User: The target is an ester cyclase from Miltoncostaea.

Target sequence: MTTTASDPRAVAAAQLEAFNDEDWDRFAELSHPGIVYTEAGTGRRIEGIEPYLEALREWKVALPDVRGDIRRALAEGGTVAEDVIWRGTQDGPLGTSGRDIAPTGRRIEVTATLWVTVRDGRVADVEHHLDVLTLLAQIGVLGDGEA

Starting minibinder: SLLDMPVDPLIAQLLFALLQLKEEGREKEYQKLLEHIVKYYGKEEDFNYFIDNAEAWKEQQVEKNKGDKEKAKRIDKYMNEIIKDLKKLYKEKQ

Predicted complex (target, then binder):
């Protein structure tokens, strides 16, 4: 099922809203099964909708109230660039496999750019340019009072 | 090989932050982040896991940037210093 095959901006925005709403069935419907996610700078790469959903759920475990707000977006062909602000509170553990940063209760507000490739009405690629240093600073791993 | 080892996503973020702090000369924040890492990965098994991931991440970043020789050399140099600093601090905390 394809909901907005001729409007890549709408597809990309709908996918982000599905994440915000924890509507994982909808997120998957808006995604190619072989979707690729990359986190620029860190080198993290995820291939496939199922491992990608697992990673997204981990973010919601760490920050149960996290939401991305698109401030602006531009599109050319099937490529969409979204200027996003991630807001949330670290009320859960951050990390994998029990080597976690314990919940801090600290609020985060970090900017990111998402480069989204839409093909045949579904998201095929997400390149995430996340301000990792600001995120880590806000949750306190850089020391007391650092912002 | 190290180029194929999956790196723990949290460790990759911590290493990326350490590298950025070192490149920007933000020494106080760099030292604080080292301290947090050694505390969080304080058991010998956990620290060894962190270092194994750091070595793999270093090799992957150097390979990724091999088309920019100066950047690749800087990454290799700084990551070697970061790993050395982590080991030194870990030993001091024993």

Every structure and binding outcome here comes from prediction rather than measurement. How would D8N/F16M change the binder's engagement with the target?

Expert: It is predicted to weaken engagement greatly. In the starting binder, loop residue D8 hydrogen-bonds to target T96, and F16 on helix 1 rests against target G41, T42 and V132. The mutations remove a charge and an aromatic ring together, and the variant cannot be placed reliably on the target, so neither can be singled out. The starting design remains the current lead.

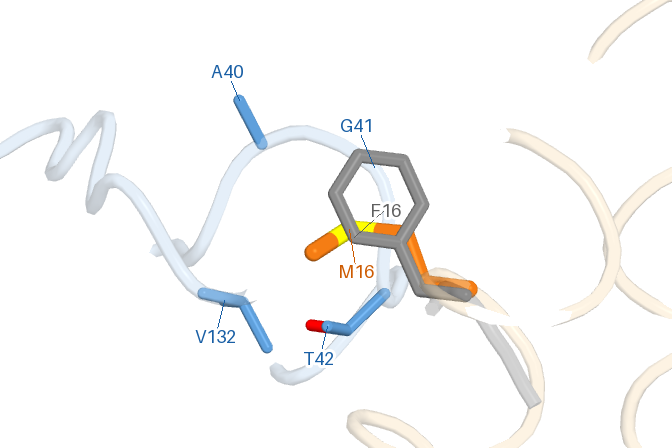
F16M near target A40, G41, T42 and V132, with the old side chain in gray, the new one in orange and target residues in blue. The close-ups each come from a single predicted structure, whose polar contacts are dashed; the text counts only contacts that most of the models share.

User: Will the target be bound less tightly after P9S?

Expert: Yes, less tightly in the model. Binder P9, on helix 1, lies against target R44. Serine keeps that contact and adds a hydrogen bond to it, while binder Y40 loses touch with target D100. The new bond may not make up for proline's rigidity and nonpolar surface, and P9 stays.

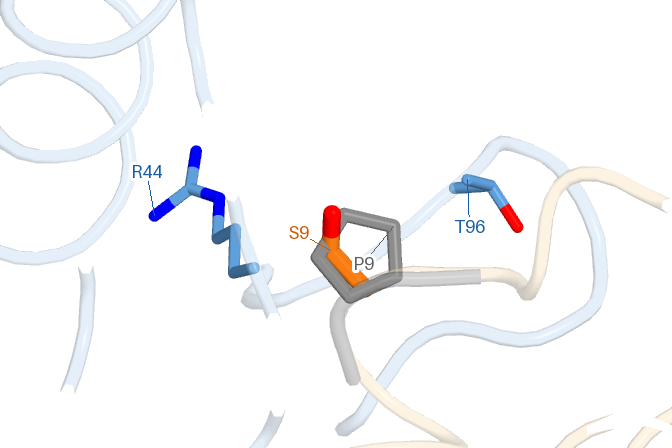
P9S beside target R44 and T96.

User: Is A12N/A17M likely to be harmful to binding?

Expert: Yes, it is predicted to be very harmful. Both alanines are on binder helix 1, where A12 grazes target T42 and A17 grazes target L133 and L136. The variant has no dependable bound structure. Larger side chains may not fit where the helix passes so close to the target, though either mutation could be responsible. Both are dropped.

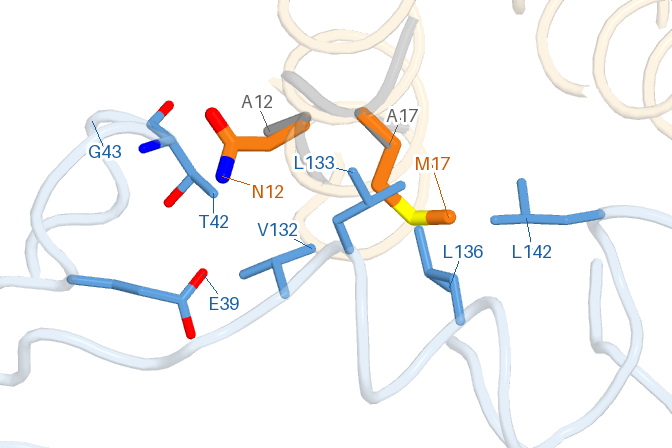
A12N/A17M laid onto the earlier design's pose, near target T42, V132, L133 and L136.

User: Tell me whether L14I affects how the binder binds the target.

Expert: It doesn't appear to, going by the prediction. L14 on binder helix 1 sits against target L136, which isoleucine only just reaches. That contact seems able to loosen at little cost, and the current lead keeps its leucine.

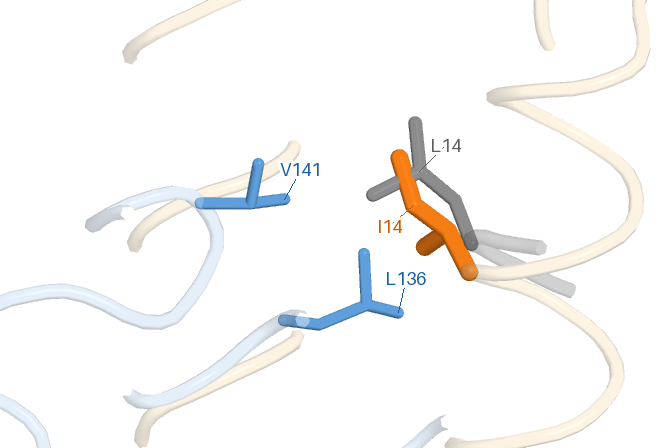
L14I near target L136 and V141.

User: Would P9Y leave the binder binding the target any differently from the current lead?

Expert: No, predicted binding is essentially the same. Where proline meets only target R44, tyrosine also covers target E39, T42 and W59 and hydrogen-bonds to E39. Binder K64 gains a hydrogen bond to the backbone of target A40. However, binder Q13 loses its bond to target E39, and binder L14 comes off target L136. Gains and losses may cancel, and the mutation is not kept.

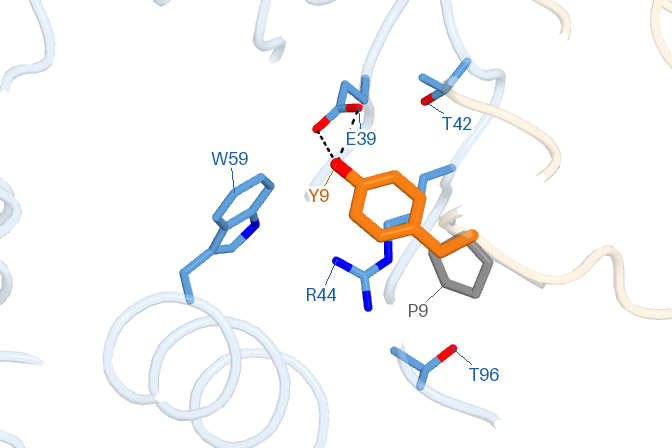
P9Y among target E39, T42, R44 and W59.

User: How would E45Q change the binder's engagement with the target?

Expert: It leaves predicted engagement about unchanged. Position 45, on binder helix 3, only brushes target R99 as either glutamate or glutamine. A negative charge near arginine can be attractive, but this one seems too peripheral to matter. The current lead stands.

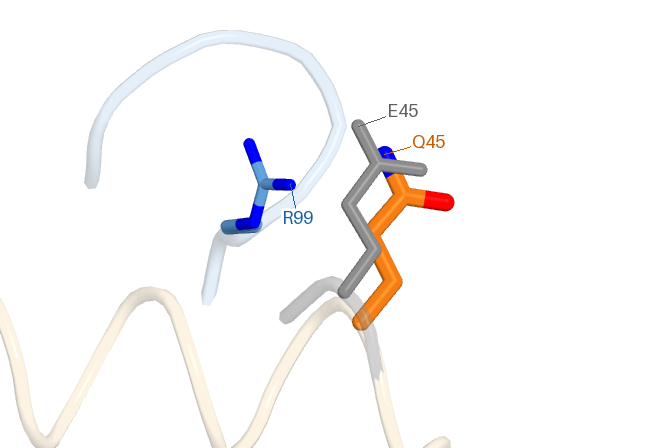
E45Q near target R99.

User: Will the target be bound less tightly after L10K?

Expert: Yes, it is expected to be bound far less tightly. L10 on binder helix 1 nestles against G95 and I101 in a target loop. Lysine leaves both for target T96, and binder W57 no longer lies against target T42. A charged side chain probably suits this nonpolar spot poorly, so L10 stays.

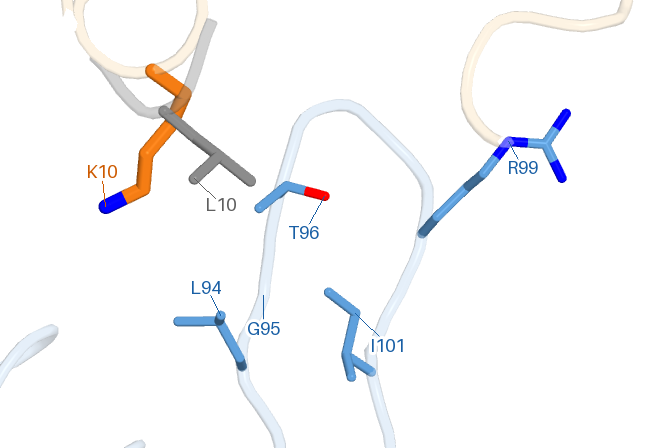
L10K beside target G95, T96 and I101.

User: Is E29Q/E45Y likely to be harmful to binding?

Expert: No, the prediction is neutral. E29 on binder helix 2 skims target L142, and glutamine skims both L142 and target E146. Tyrosine at binder position 45 gives up the faint contact with target R99 and finds no lasting replacement. Both positions appear marginal to this interface, and neither mutation is kept.

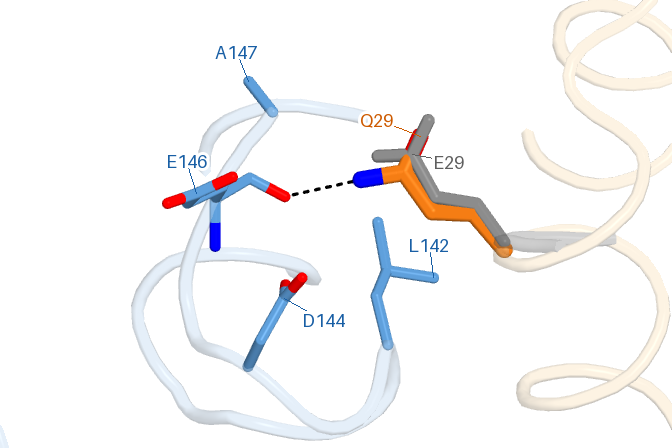
E29Q near target L142, D144 and E146.

User: Tell me whether L33V affects how the binder binds the target.

Expert: It seems to: predicted binding weakens. L33 on binder helix 2 spans target V141 and L142. The shorter valine reaches only L142, and binder L14 also loses target L136. Leucine's length probably helps fill this hydrophobic patch, and the current lead retains it.

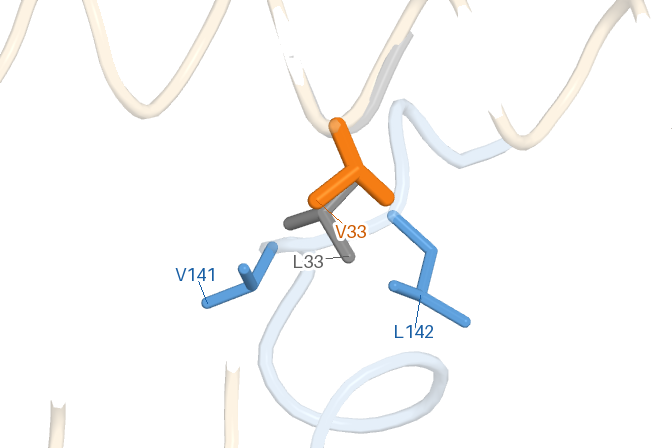
L33V beside target V141 and L142.

User: Would E29R leave the binder binding the target any differently from the current lead?

Expert: No, the model shows essentially no difference. Glutamate barely reaches target L142, and arginine makes only glancing contact with target L142, E146 and A147. Even reversing the charge does little, perhaps because the side chain remains at the rim of the interface. The current lead is unchanged.

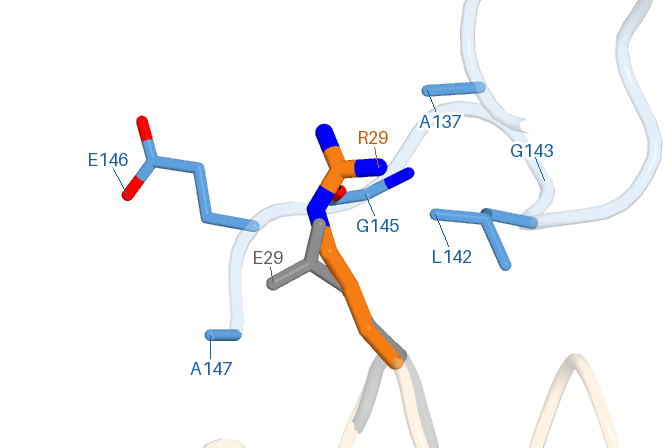
E29R near target L142, E146 and A147.

User: How would H36I/Y41W change the binder's engagement with the target?

Expert: It weakens predicted engagement. H36 on binder helix 2 lies against target V141 and hydrogen-bonds to its backbone, whereas isoleucine keeps only the packing. Binder loop position 41 rests on target R99 as either tyrosine or tryptophan. Losing the histidine's ring or bond could matter, as could tryptophan's bulk, but the effects can't be separated. Both mutations are dropped.

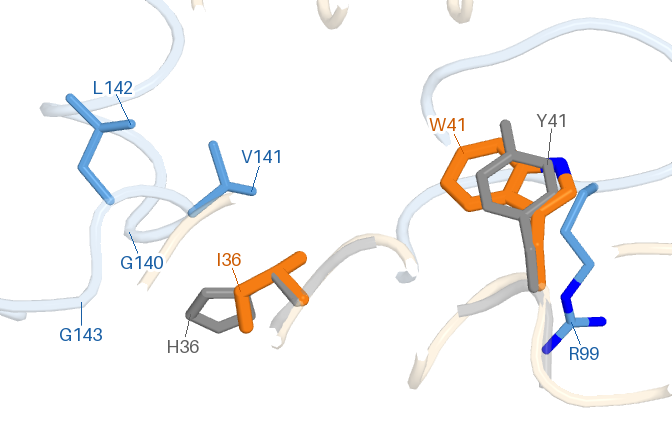
H36I/Y41W with target R99, V141 and L142.

User: Will the target be bound less tightly after Q13M?

Expert: No, it is predicted to be bound more tightly. Q13 on binder helix 1 hydrogen-bonds to target E39 and touches target V132. Methionine gives up the bond, keeps V132 and reaches target W59, while binder L10 gains contact with target D100. A flexible nonpolar side chain probably suits the space between tryptophan and valine better than an amide does. This variant becomes the current lead.

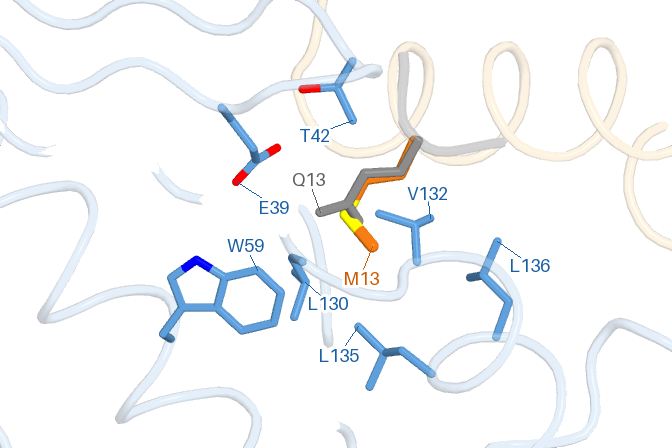
Q13M among target E39, W59 and V132.

User: Is K32R/H36F likely to be harmful to binding?

Expert: No, the model finds it beneficial. On helix 2 of the current lead, K32 lies against target L142 and G143, and H36 against target V141. Arginine loses G143 but stays on L142 and hydrogen-bonds to its backbone. Phenylalanine keeps V141 and adds target I101, plausibly because its nonpolar ring suits these two aliphatic side chains. Either mutation or both could supply the gain, and they join Q13M in the current lead.

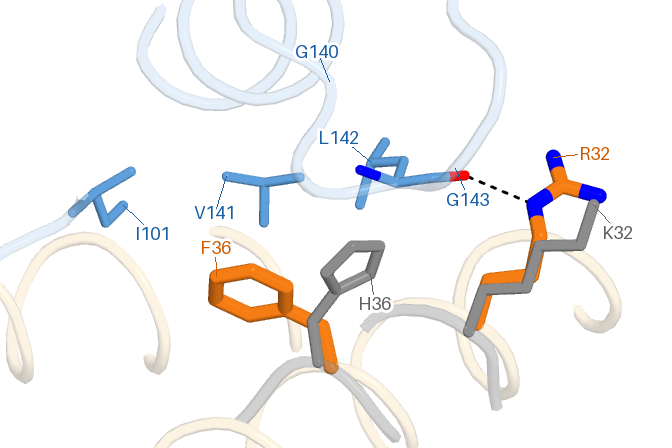
K32R/H36F against target I101, V141, L142 and G143.

User: Tell me whether L21M affects how the binder binds the target.

Expert: It seems to: binding weakens in the prediction. L21 on binder helix 1 packs against target L133, but methionine turns to target L142 instead. Binder A17 moves in on L133, and binder L10 loses target D100. Both side chains are hydrophobic, so leucine's branched shape may be what fits here. L21 stays.

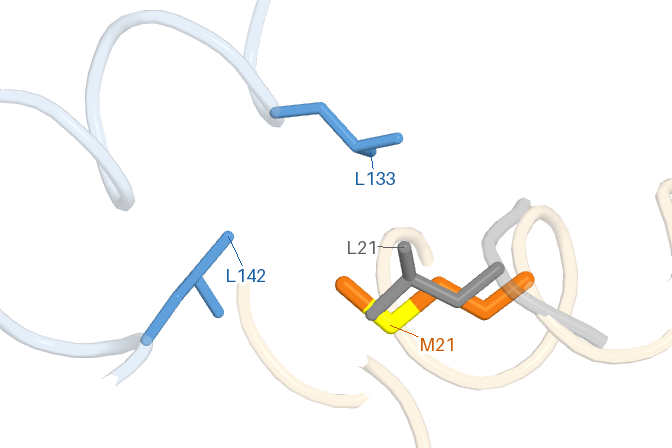
L21M with target L133 and L142.

User: Would F16L/A17M leave the binder binding the target any differently from the current lead?

Expert: Yes, much more weakly according to the model. In the current lead, F16 covers target G41, T42 and V132, and A17 lightly touches target L133 and L136. No trustworthy complex emerges for the variant. A12N/A17M has the same problem, which raises suspicion of crowding at binder position 17 without isolating it. The variant is set aside.

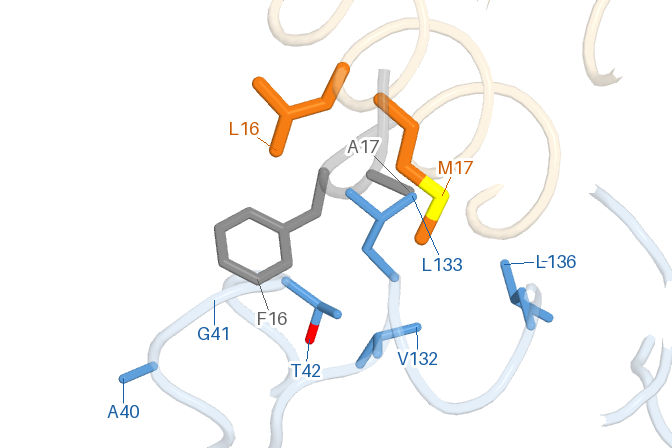
F16L/A17M near target G41, T42, V132, L133 and L136.

User: How would A12L/E29R change the binder's engagement with the target?

Expert: It sharply weakens computed engagement. Binder A12 just touches target T42, whereas leucine presses on target R44. Arginine at binder position 29 goes beyond glutamate's light touch, settling against target L142 and E146 and hydrogen-bonding to the E146 backbone. Since E29R alone is neutral in the starting design, A12L is the likelier cause, perhaps through excess bulk. Neither is carried forward.

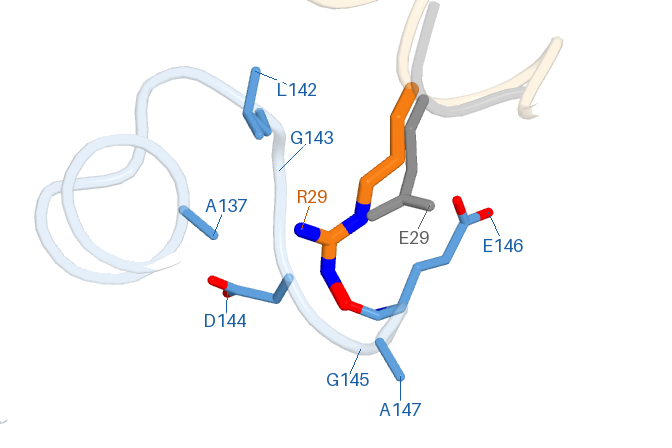
E29R beside target L142, E146 and A147.

User: Will the target be bound less tightly after F16L/Y40L?

Expert: No, more tightly in the prediction. Leucine at binder position 16 keeps phenylalanine's contacts with target G41, T42 and V132. Y40 on binder helix 2 lies on target D100 and I101 and hydrogen-bonds to their backbone, while leucine hardly touches them. Binder D46 now packs against target R99, and binder L10 loses target D100. These contacts don't explain the gain, and neither mutation can take sole credit. The result does make A17M the stronger suspect in F16L/A17M. F16L and Y40L both enter the current lead.

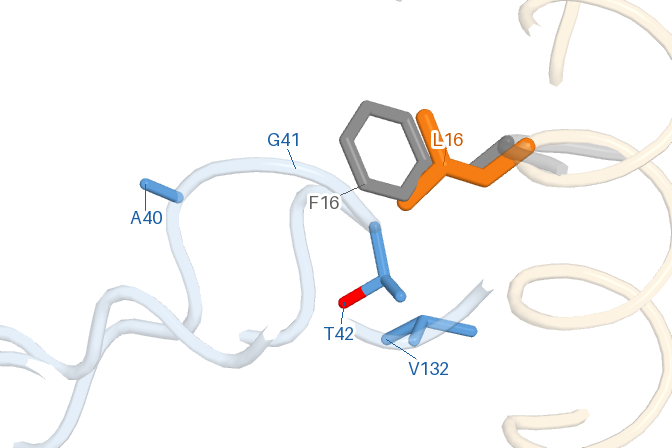
F16L against target G41, T42 and V132.

User: Is D8E/P9A likely to be harmful to binding?

Expert: Yes, the predicted harm is large. In the current lead, D8 hydrogen-bonds to target S97. The longer glutamate loses that bond and rests against target T96. Alanine at binder position 9 still meets target R44, as proline does. The lost bond or a looser start to helix 1 could be responsible, and the pair can't be disentangled. The current lead stays as it is.

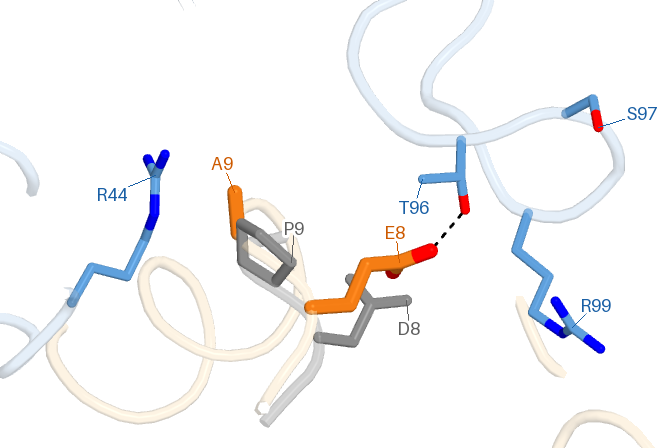
D8E/P9A near target R44, T96 and S97.

User: Which design comes out best overall?

Expert: The one carrying Q13M/F16L/K32R/H36F/Y40L. It is predicted to bind far better than the starting design, and its interface is modelled with confidence.

Final sequence: SLLDMPVDPLIAMLLLALLQLKEEGREKEYQRLLEFIVKLYGKEEDFNYFIDNAEAWKEQQVEKNKGDKEKAKRIDKYMNEIIKDLKKLYKEKQ

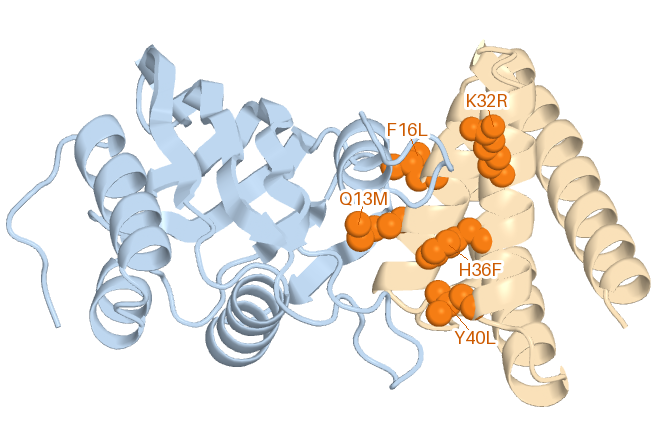
The whole final complex, with the target in pale blue, the binder in pale orange and side chains that differ from the start as orange spheres.

User: What does this target want from a binder?

Expert: The predictions favor a largely hydrophobic face on binder helices 1 and 2. On helix 1, that means L10 against target G95 and I101, M13 against target W59 and V132, L16 against target G41, T42 and V132, and L21 against target L133. On helix 2, L33 meets target L142, and F36 bridges target I101 and V141. Positions 10, 13, 21 and 33 have support from single mutations, while L16, R32, F36 and L40 are supported only in pairs.

Polar contacts surround this face in the final model. Binder D8 hydrogen-bonds to target S97, and binder W57 and K64 to the backbone of target T42 and A40. Binder R32 forms a salt bridge with target D144, and binder D46 forms one with target R99, which binder Y41 and Y49 also flank. Binder positions 29 and 45 tolerate charge changes, position 14 accepts isoleucine, and position 9 accepts proline or tyrosine.

The predictions argue against serine at binder position 9, lysine at 10, methionine at 21 and valine at 33. On evidence from paired mutations only, they also favor keeping aspartate at 8 and a small alanine at both 12 and 17.